# Side-chain swaps in a minibinder against ribosomal protein uL18

The target was the bacterial large ribosomal subunit protein uL18.

Target sequence: MSKKNGNELRKRRHQRLRQKVKGTAERPRLHVARTLRHIHVQVIDDVNGKTLVAASTLQSEIAGQIEGGKGSVEAAKIVGANIAAKAKAAGIEAVVFDRNGVQYHGAVKEFAEAAREAGLQF

Starting binder sequence: SREERVYRIKMRLYELADRIAEANKEEKERAKREYRRLLSMLKKLKEEGPSYEINYLINFAKFMLERLSQ

Here is the predicted structure of the unmutated complex.
Amino acid sequence: MSKKNGNELRKRRHQRLRQKVKGTAERPRLHVARTLRHIHVQVIDDVNGKTLVAASTLQSEIAGQIEGGKGSVEAAKIVGANIAAKAKAAGIEAVVFDRNGVQYHGAVKEFAEAAREAGLQF
Amino acid sequence: SREERVYRIKMRLYELADRIAEANKEEKERAKREYRRLLSMLKKLKEEGPSYEINYLINFAKFMLERLSQ
């Protein structure tokens, strides 16, 4: 019998090793996704199926602060500070970080460090 | 499978997002129609049971539709 399917292997490589992370209203899930050009972030209550706050490099308030590429380390720092401020304003102090299977370095690392510096606990 | 459909929808949502920063009016209108279609598909897939990724993608699509309407 041939290997079950190469399609599943490609999906895993595409999705990377995904951590199973669940957010609640008290400690929602901080989800970061990078596209080729942008960074998108949500703070999610998985129990109620609700996104509590969101930030993206597509938003003018964030894009206007970025001098380099919108998926860059600089962009990640700005988005990280922005989502932490939004979470704080919504009464959210602690989250569970979901890297969407991406390795903890580069822009994802800088995003997380900026969010922590701005007061988000995880 | 639901996972495969969600993956294809995710890639489509992201592809559209990367193109809208410099899209003209016609391209933005096409993107809005496609986001509405993808959002509808995600909502149907959510009915099959809870999913952390579907919740994220639903909000992503809604966020993009708001931006495209400005």
């Amino acid at each position: 019998m041939s290997k079950k399917n190469g399609n599943e292997l490609r999906k895993r490589r595409h999705q990377r090793l995904r951590q199973k992370v669940k957010g609640t209203a008290e400690r929602p899930r901080l989800h970061v996704a990078r596209t080729l050009r942008h960074i998108h972030v949500q703070v999610i209550d998985d129990v109620n199926g609700k996104t509590l706050v969101a930030a993206s490099t597509l938003q003018s308030e964030i894009a206007g602060q970025i001098e380099g590429g919108k998926g860059s380390v600089e962009a990640a720092k700005i988005v990280g500070a922005n989502i932490a401020a939004k979470a704080k304003a919504a009464g959210i102090e602690a989250v569970v970080f979901d890297r969407n299977g991406v390795q903890y370095h580069g822009a994802v690392k800088e995003f997380a460090e900026a969010a922590r510096e701005a007061g988000l606990q995880f | 499978s639901r996972e495969e459909r969600v993956y294809r929808i995710k890639m489509r949502l992201y592809e559209l997002a990367d193109r809208i920063a410099e899209a003209n009016k016609e391209e933005k209108e096409r993107a809005k129609r496609e986001y509405r279609r993808l959002l509808s598909m995600l909502k149907k897939l959510k009915e099959e049971g809870p999913s952390y990724e579907i919740n994220y993608l639903i909000n992503f699509a809604k966020f993009m539709l708001e931006r495209l309407s400005q």

All structures and binding effects described here were computed, and none was measured.

## Trial 1: Y7Q

Y7Q in the binder was predicted to leave binding as it was. Tyr7, in helix 1, had no steady contact with the target, and the smaller, polar glutamine made none either. The starting design remained the parent, meaning the best design so far and the basis for the next swap.

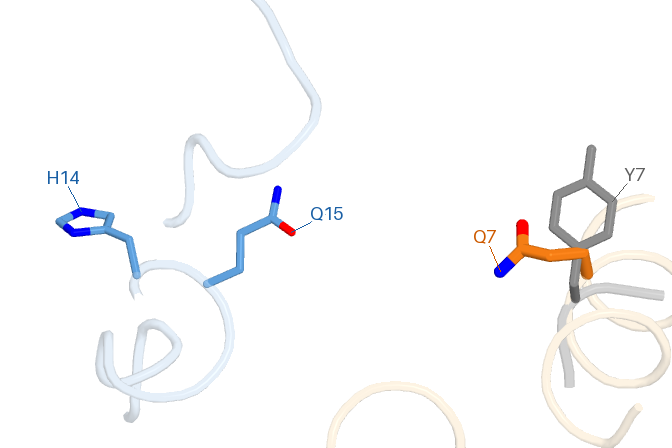
Y7Q, with the old side chain in gray, the new one in orange, and target residues His14 and Gln15 in blue. The close-ups each come from a single predicted structure, whose polar contacts are dashed; the text follows the consensus of the predictions, so the two can differ.

## Trial 2: S1N

The predicted effect of S1N on binding was neutral. Ser1 sat in a loop at the binder's amino terminus, where neither it nor asparagine held on to the target. Exchanging one small polar group for another there probably had little to act on, and the parent was retained.

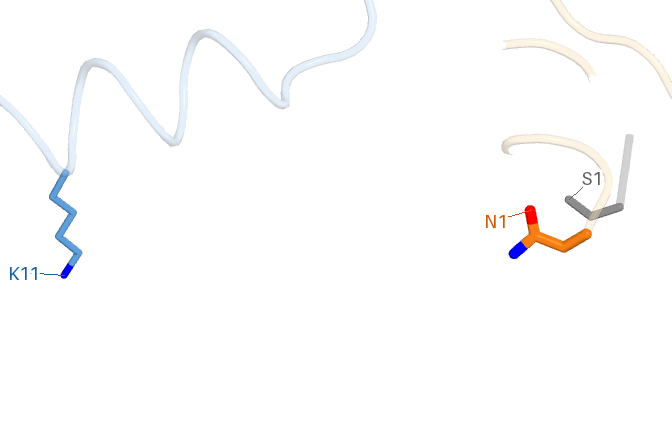
S1N in the binder, shown with target Lys11.

## Trial 3: Y52S

Variant Y52S behaved in the model as a binder equivalent to the parent. In helix 3, Tyr52 had rested against target Val21, Lys22 and Asp46, with a hydrogen bond to Lys22 and a backbone hydrogen bond to target Arg29. Serine kept only the backbone bond and the Asp46 contact, which suggested that the ring's extra contacts contributed little. The swap was not carried forward.

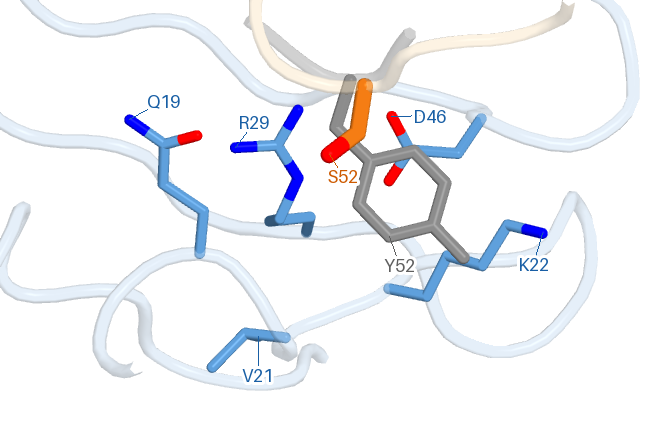
Y52S, shown with target Gln19, Val21, Lys22, Arg29 and Asp46.

## Trial 4: Y7L

By prediction, Y7L was probably a worse binder. The binder's Tyr7 had lacked a steady partner, yet with leucine the complex could no longer be modelled with confidence. The contacts did not explain this result, and tyrosine stayed.

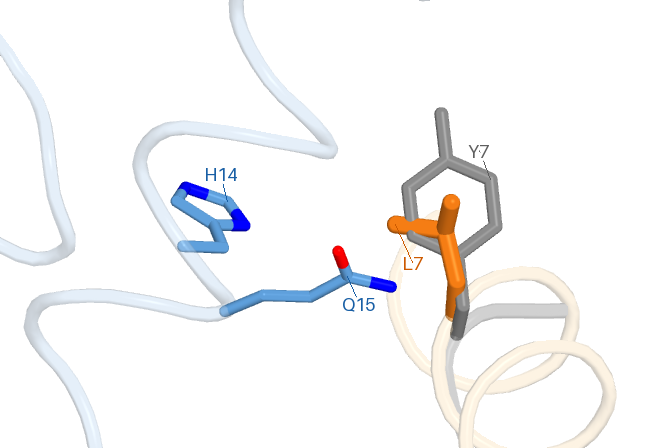
Y7L, shown with target His14 and Gln15.

## Trial 5: F60G

F60G in the binder was predicted to weaken binding. Phe60, in helix 3, had packed against target His40, whereas the glycine variant had no reliable placement on the target. Glycine removes the whole side chain and makes a helix more flexible, so lost packing and a less stable helix were both plausible causes. The swap was dropped.

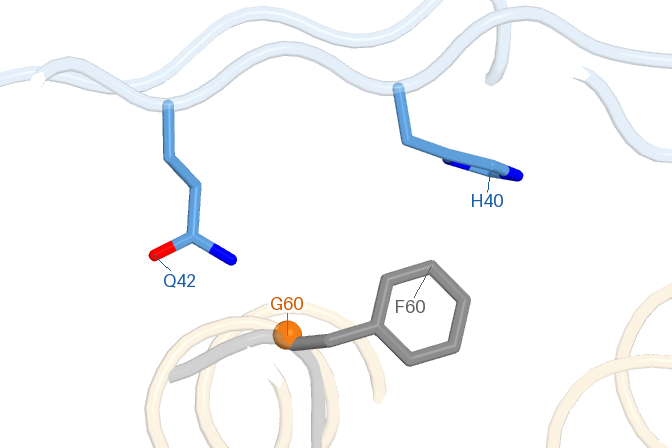
F60G laid onto the parent's pose, with target His40 and Gln42.

## Trial 6: E3D

For E3D, the computed effect on binding was negligible. Aspartate preserved the negative charge near the start of helix 1 while shortening the side chain by one carbon. Neither acid engaged the target consistently, and the parent kept Glu3.

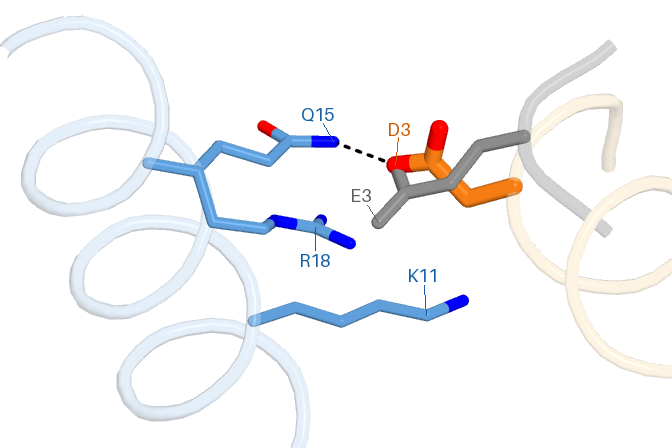
E3D, shown with target Lys11, Gln15 and Arg18.

## Trial 7: Y14P

Variant Y14P was modelled as a compromised binder. Tyr14 had laid its ring against target Ala33 and Thr35, and with proline no dependable bound arrangement emerged. Proline lacks the backbone amide hydrogen that a helix uses for bonding, so it may have distorted helix 1 as well as removing the ring. Tyr14 was retained.

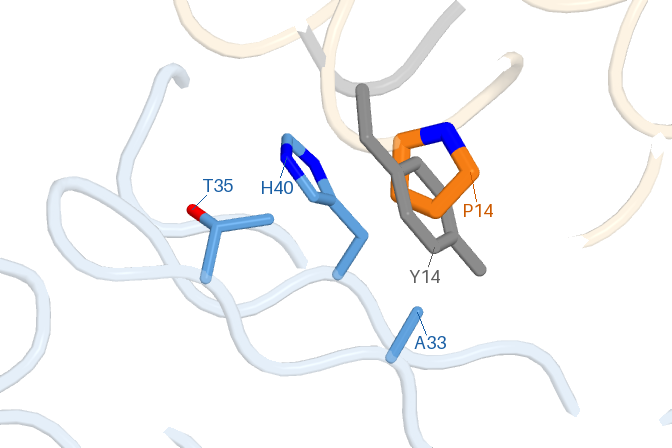
Y14P, shown with target Ala33, Thr35 and His40.

## Trial 8: Y7E

Y7E was probably a neutral change, according to the prediction. Like the binder's Tyr7, glutamate found no lasting partner on the target. Elsewhere, the backbone hydrogen bond between binder Tyr52 and target Arg29 disappeared without an evident cost. Position 7 had thus tolerated two polar replacements, though not leucine. The parent was unchanged.

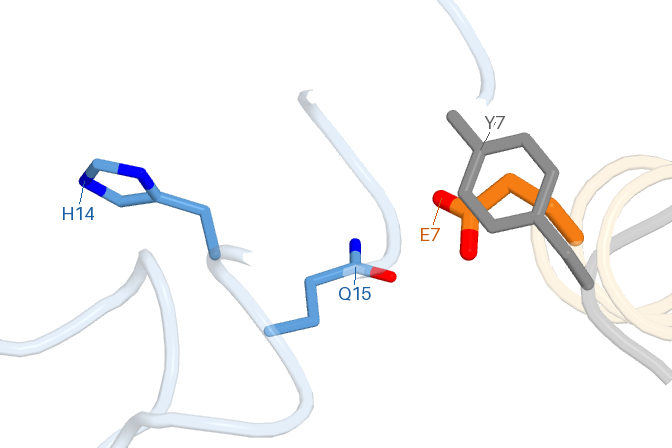
Y7E, shown with target His14 and Gln15.

## Trial 9: K46N

K46N in the binder left predicted binding about where it was. Neither lysine nor asparagine at this helix 2 position made steady contact with the target. The binder did shift, and its Tyr52 lost the backbone hydrogen bond to target Arg29, showing that a modelled pose could move with little change in outcome. Lys46 stayed.

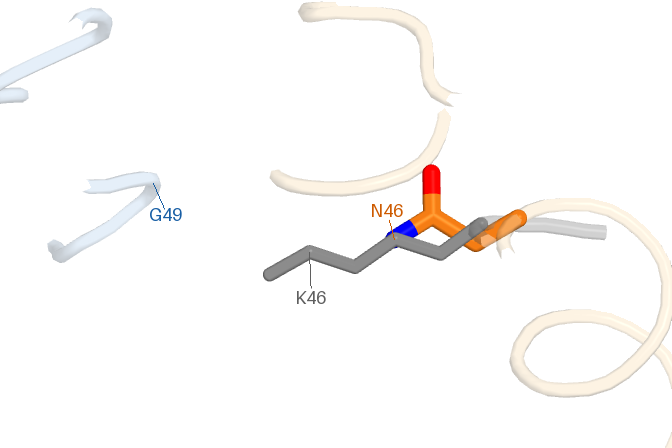
K46N, shown with target Gly49.

## Trial 10: Y56S

The predicted effect of Y56S on binding was favorable. Tyr56, in helix 3, had packed against His31, Gln42 and Ile44 on the target's strands. Serine still touched His31, added a hydrogen bond to target Arg29 and made a backbone hydrogen bond with Gln42.

This largely polar patch seemed to suit a small hydroxyl side chain better than a bulky ring, perhaps because the helix could settle near enough to form those bonds. The Y56S variant became the parent.

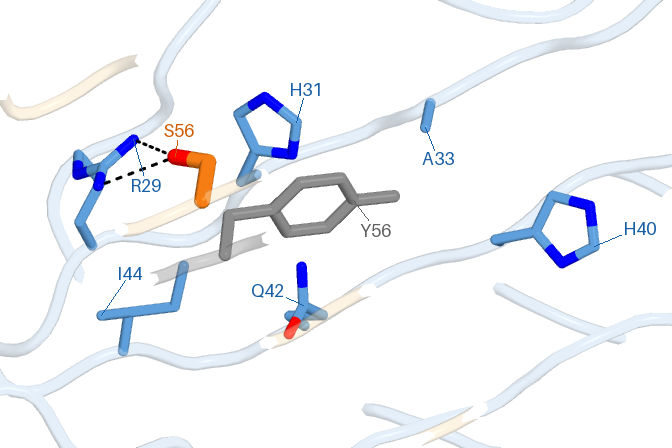
Y56S, shown with target Arg29, His31, Ala33, His40, Gln42 and Ile44.

## Trial 11: D18W

Variant D18W behaved in the model as a severely compromised binder. Asp18, in helix 1, had gripped a target loop, hydrogen bonding to Thr35 and to the backbone of Leu36 and Arg37 while lying against Arg37. The tryptophan variant could not be placed confidently. Its large ring cannot accept hydrogen bonds as a carboxylate does and probably crowded the loop, and the swap was discarded.

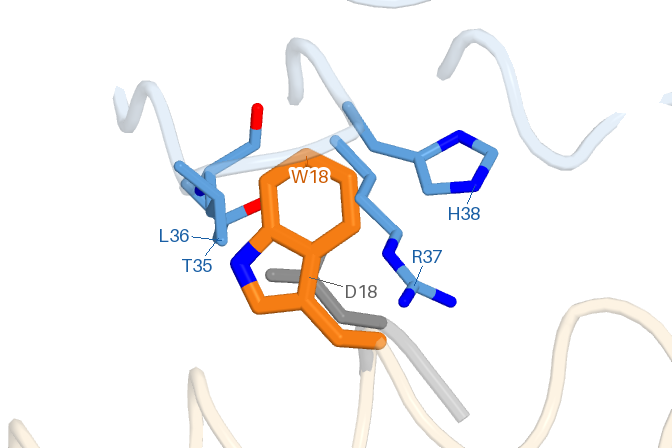
D18W laid onto the parent's pose, with target Thr35, Leu36, Arg37 and His38.

## Trial 12: F60Y

The prediction marked F60Y as probably a worse binder. Tyrosine added only a hydroxyl to the binder ring that had met target His40, yet the bound arrangement became uncertain. The hydroxyl may have lacked room or a hydrogen-bonding partner. Taken with F60G, this suggested a site that needed a ring but tolerated little addition to it. Phe60 stayed.

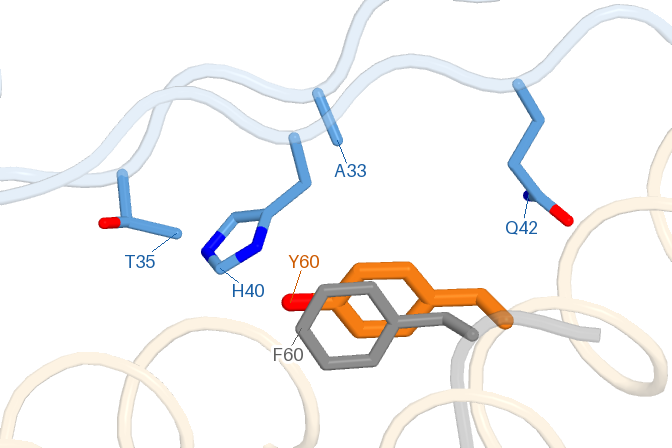
F60Y, shown with target Ala33, Thr35, His40 and Gln42.

## Trial 13: M64T

M64T in the binder weakened predicted binding. Met64 had reached from helix 3 to target Leu58, whereas threonine made no stable contact. The short, branched side chain probably could not span the gap that flexible, nonpolar methionine had filled. The parent kept Met64.

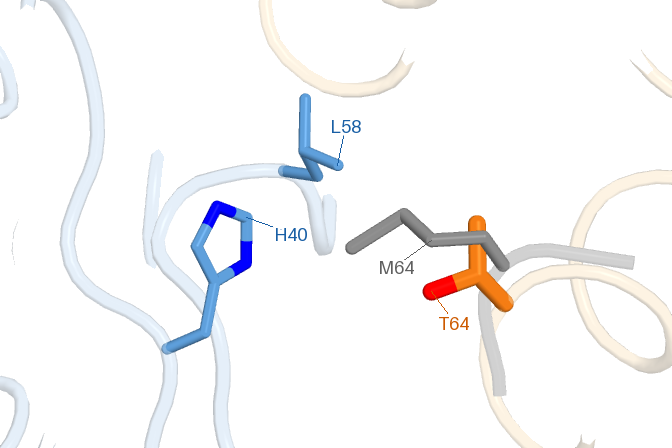
M64T, shown with target His40 and Leu58.

## Trial 14: Y52R

The computed effect of Y52R on binding was neutral. In this parent, Tyr52 had packed against target Val21, Lys22 and Asp46. Arginine instead hydrogen bonded to the Val21 backbone and lay along target Lys22 and Arg29, preserving the backbone bond to Arg29. As with serine, the side chain's identity seemed to matter little, and the swap was not adopted.

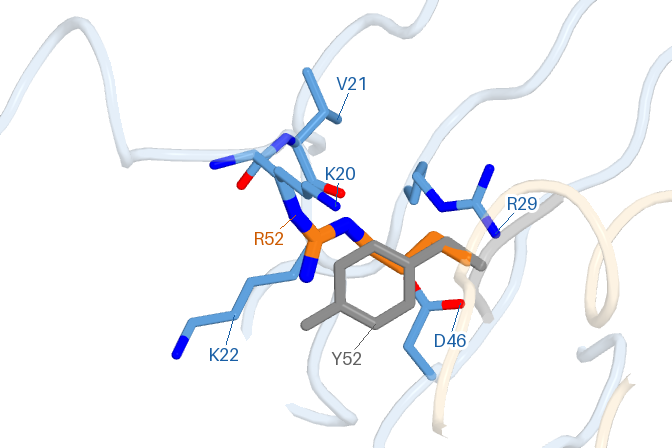
Y52R, shown with target Lys20, Val21, Lys22, Arg29 and Asp46.

## Trial 15: F60S

Variant F60S was modelled as a far poorer binder than the parent. Without the ring that had rested on target His40, the binder had no trustworthy pose. Serine had helped one helical turn away at position 56, but here it was probably too small and polar to replace the packing. Phenylalanine, having outperformed glycine, tyrosine and serine, remained.

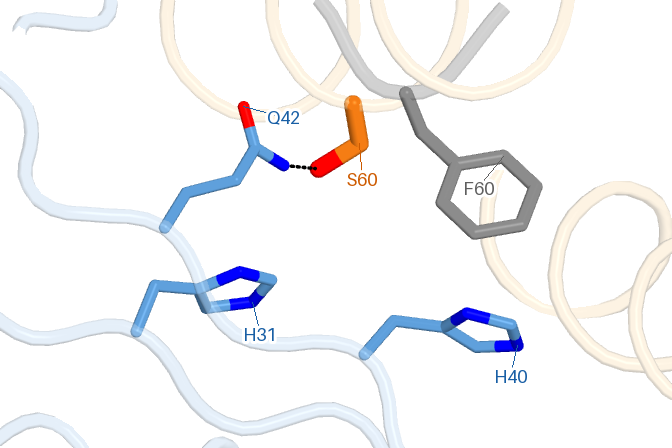
F60S, shown with target His31, His40 and Gln42.

## Trial 16: R67I

By prediction, R67I was probably a much better binder. Arg67, late in helix 3, had packed against target Leu58 and Gln59 and hydrogen bonded to the Leu58 backbone. Isoleucine gave up that bond but kept both packing partners. Relative to the parent, contacts were also gained between binder Asp18 and target Leu36, binder Ile20 and target Leu58, and binder Phe63 and target Ala55.

A compact hydrophobic side chain plausibly suited Leu58 better than a long, charged one and helped both helices seat more snugly. R67I joined Y56S in the new parent.

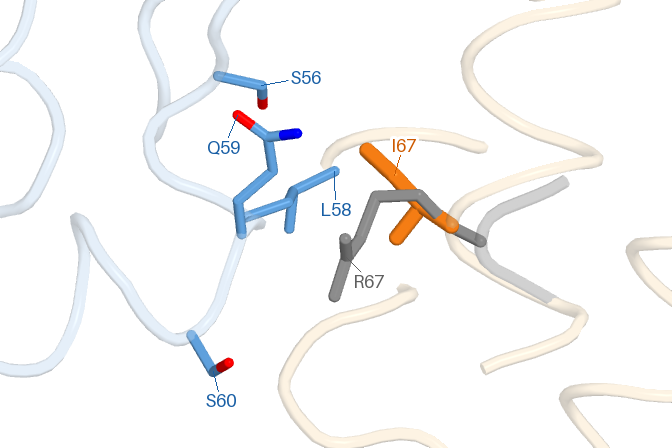
R67I, shown with target Ser56, Leu58, Gln59 and Ser60.

## Trial 17: D18N

D18N in the binder was predicted to weaken binding. Asparagine kept the hydrogen bonds to target Thr35 and the backbone of Leu36 and Arg37, along with the packing against the latter two. Binder Glu3 even gained a hydrogen bond to target Gln15, so the contacts alone did not account for the decline.

Charge offered a possible reason, since a carboxylate generally accepts stronger hydrogen bonds than a neutral amide and would complement the positive Arg37. Asp18 was retained.

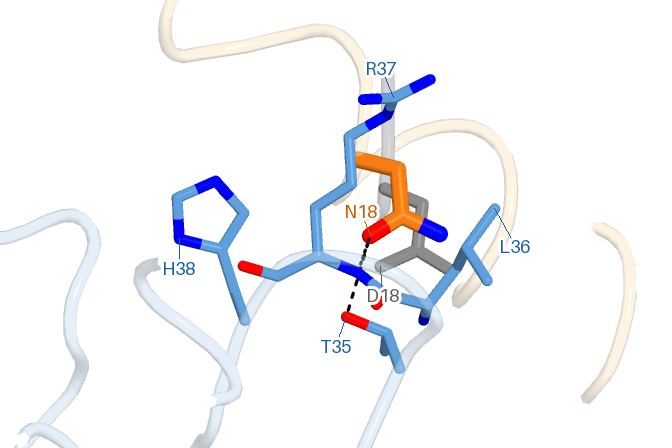
D18N, shown with target Thr35, Leu36, Arg37 and His38.

## Trial 18: N55I

For N55I, the computed effect on binding was favorable. Asn55, in helix 3, had only grazed target Asp46 and Gly49, whereas isoleucine packed against Gly49. Glycine leaves its backbone accessible, and a nonpolar side chain may have covered that surface better than an amide. The gain came despite binder Asp18 losing its packing against target Leu36, and the swap was kept.

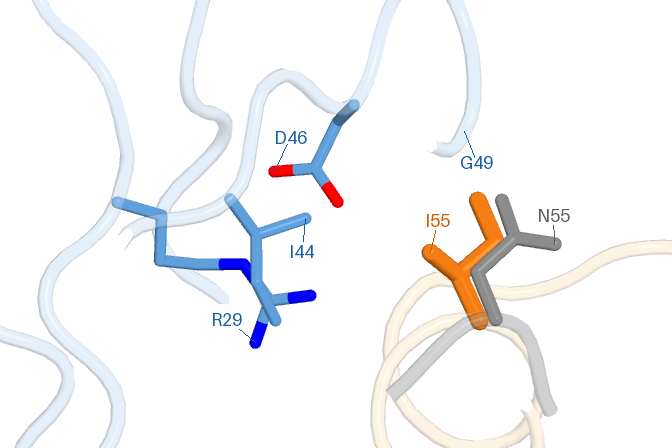
N55I, shown with target Arg29, Ile44, Asp46 and Gly49.

## The design with N55I, Y56S and R67I

The best design overall carried these three swaps, all in helix 3, and was predicted to bind far better than the start, with a confidently modelled interface.

Final binder sequence: SREERVYRIKMRLYELADRIAEANKEEKERAKREYRRLLSMLKKLKEEGPSYEIISLINFAKFMLEILSQ

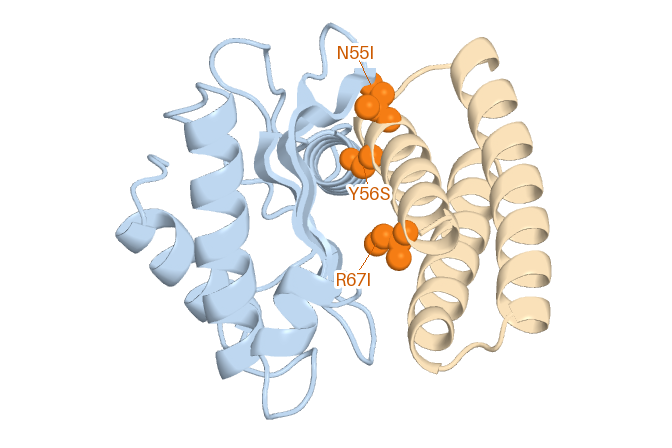
The whole final complex, with the target in pale blue, the binder in pale orange and the side chains that differ from the start as orange spheres.

## What the predictions favored against uL18

On binder helix 1, the predictions favored a small, negatively charged hydrogen-bond acceptor, Asp18, against the target loop from Thr35 to Arg37, and the ring of Tyr14 against target Ala33 and Thr35. Binder Glu22 also formed a salt bridge with target Arg37 in the final model, although no swap tested it.

On helix 3, they favored nonpolar Ile55 over target Gly49, small polar Ser56 beside target Arg29, His31 and Gln42, and the unsubstituted ring of Phe60 against target Ala33 and His40. Target Leu58 was best served by hydrophobic side chains able to reach it, the binder's Met64 and Ile67. Binder Ile20, Asn59 and Phe63 completed the interface but were never varied.

The changes to avoid, by prediction, were neutralizing or enlarging binder Asp18, shrinking Phe60 or giving it a hydroxyl, shortening Met64 to threonine, and placing proline at position 14 or leucine at position 7. The swaps tried at binder positions 1, 3, 46 and 52 made little difference. The predicted gains all came from changing side-chain size and polarity where helix 3 met the target.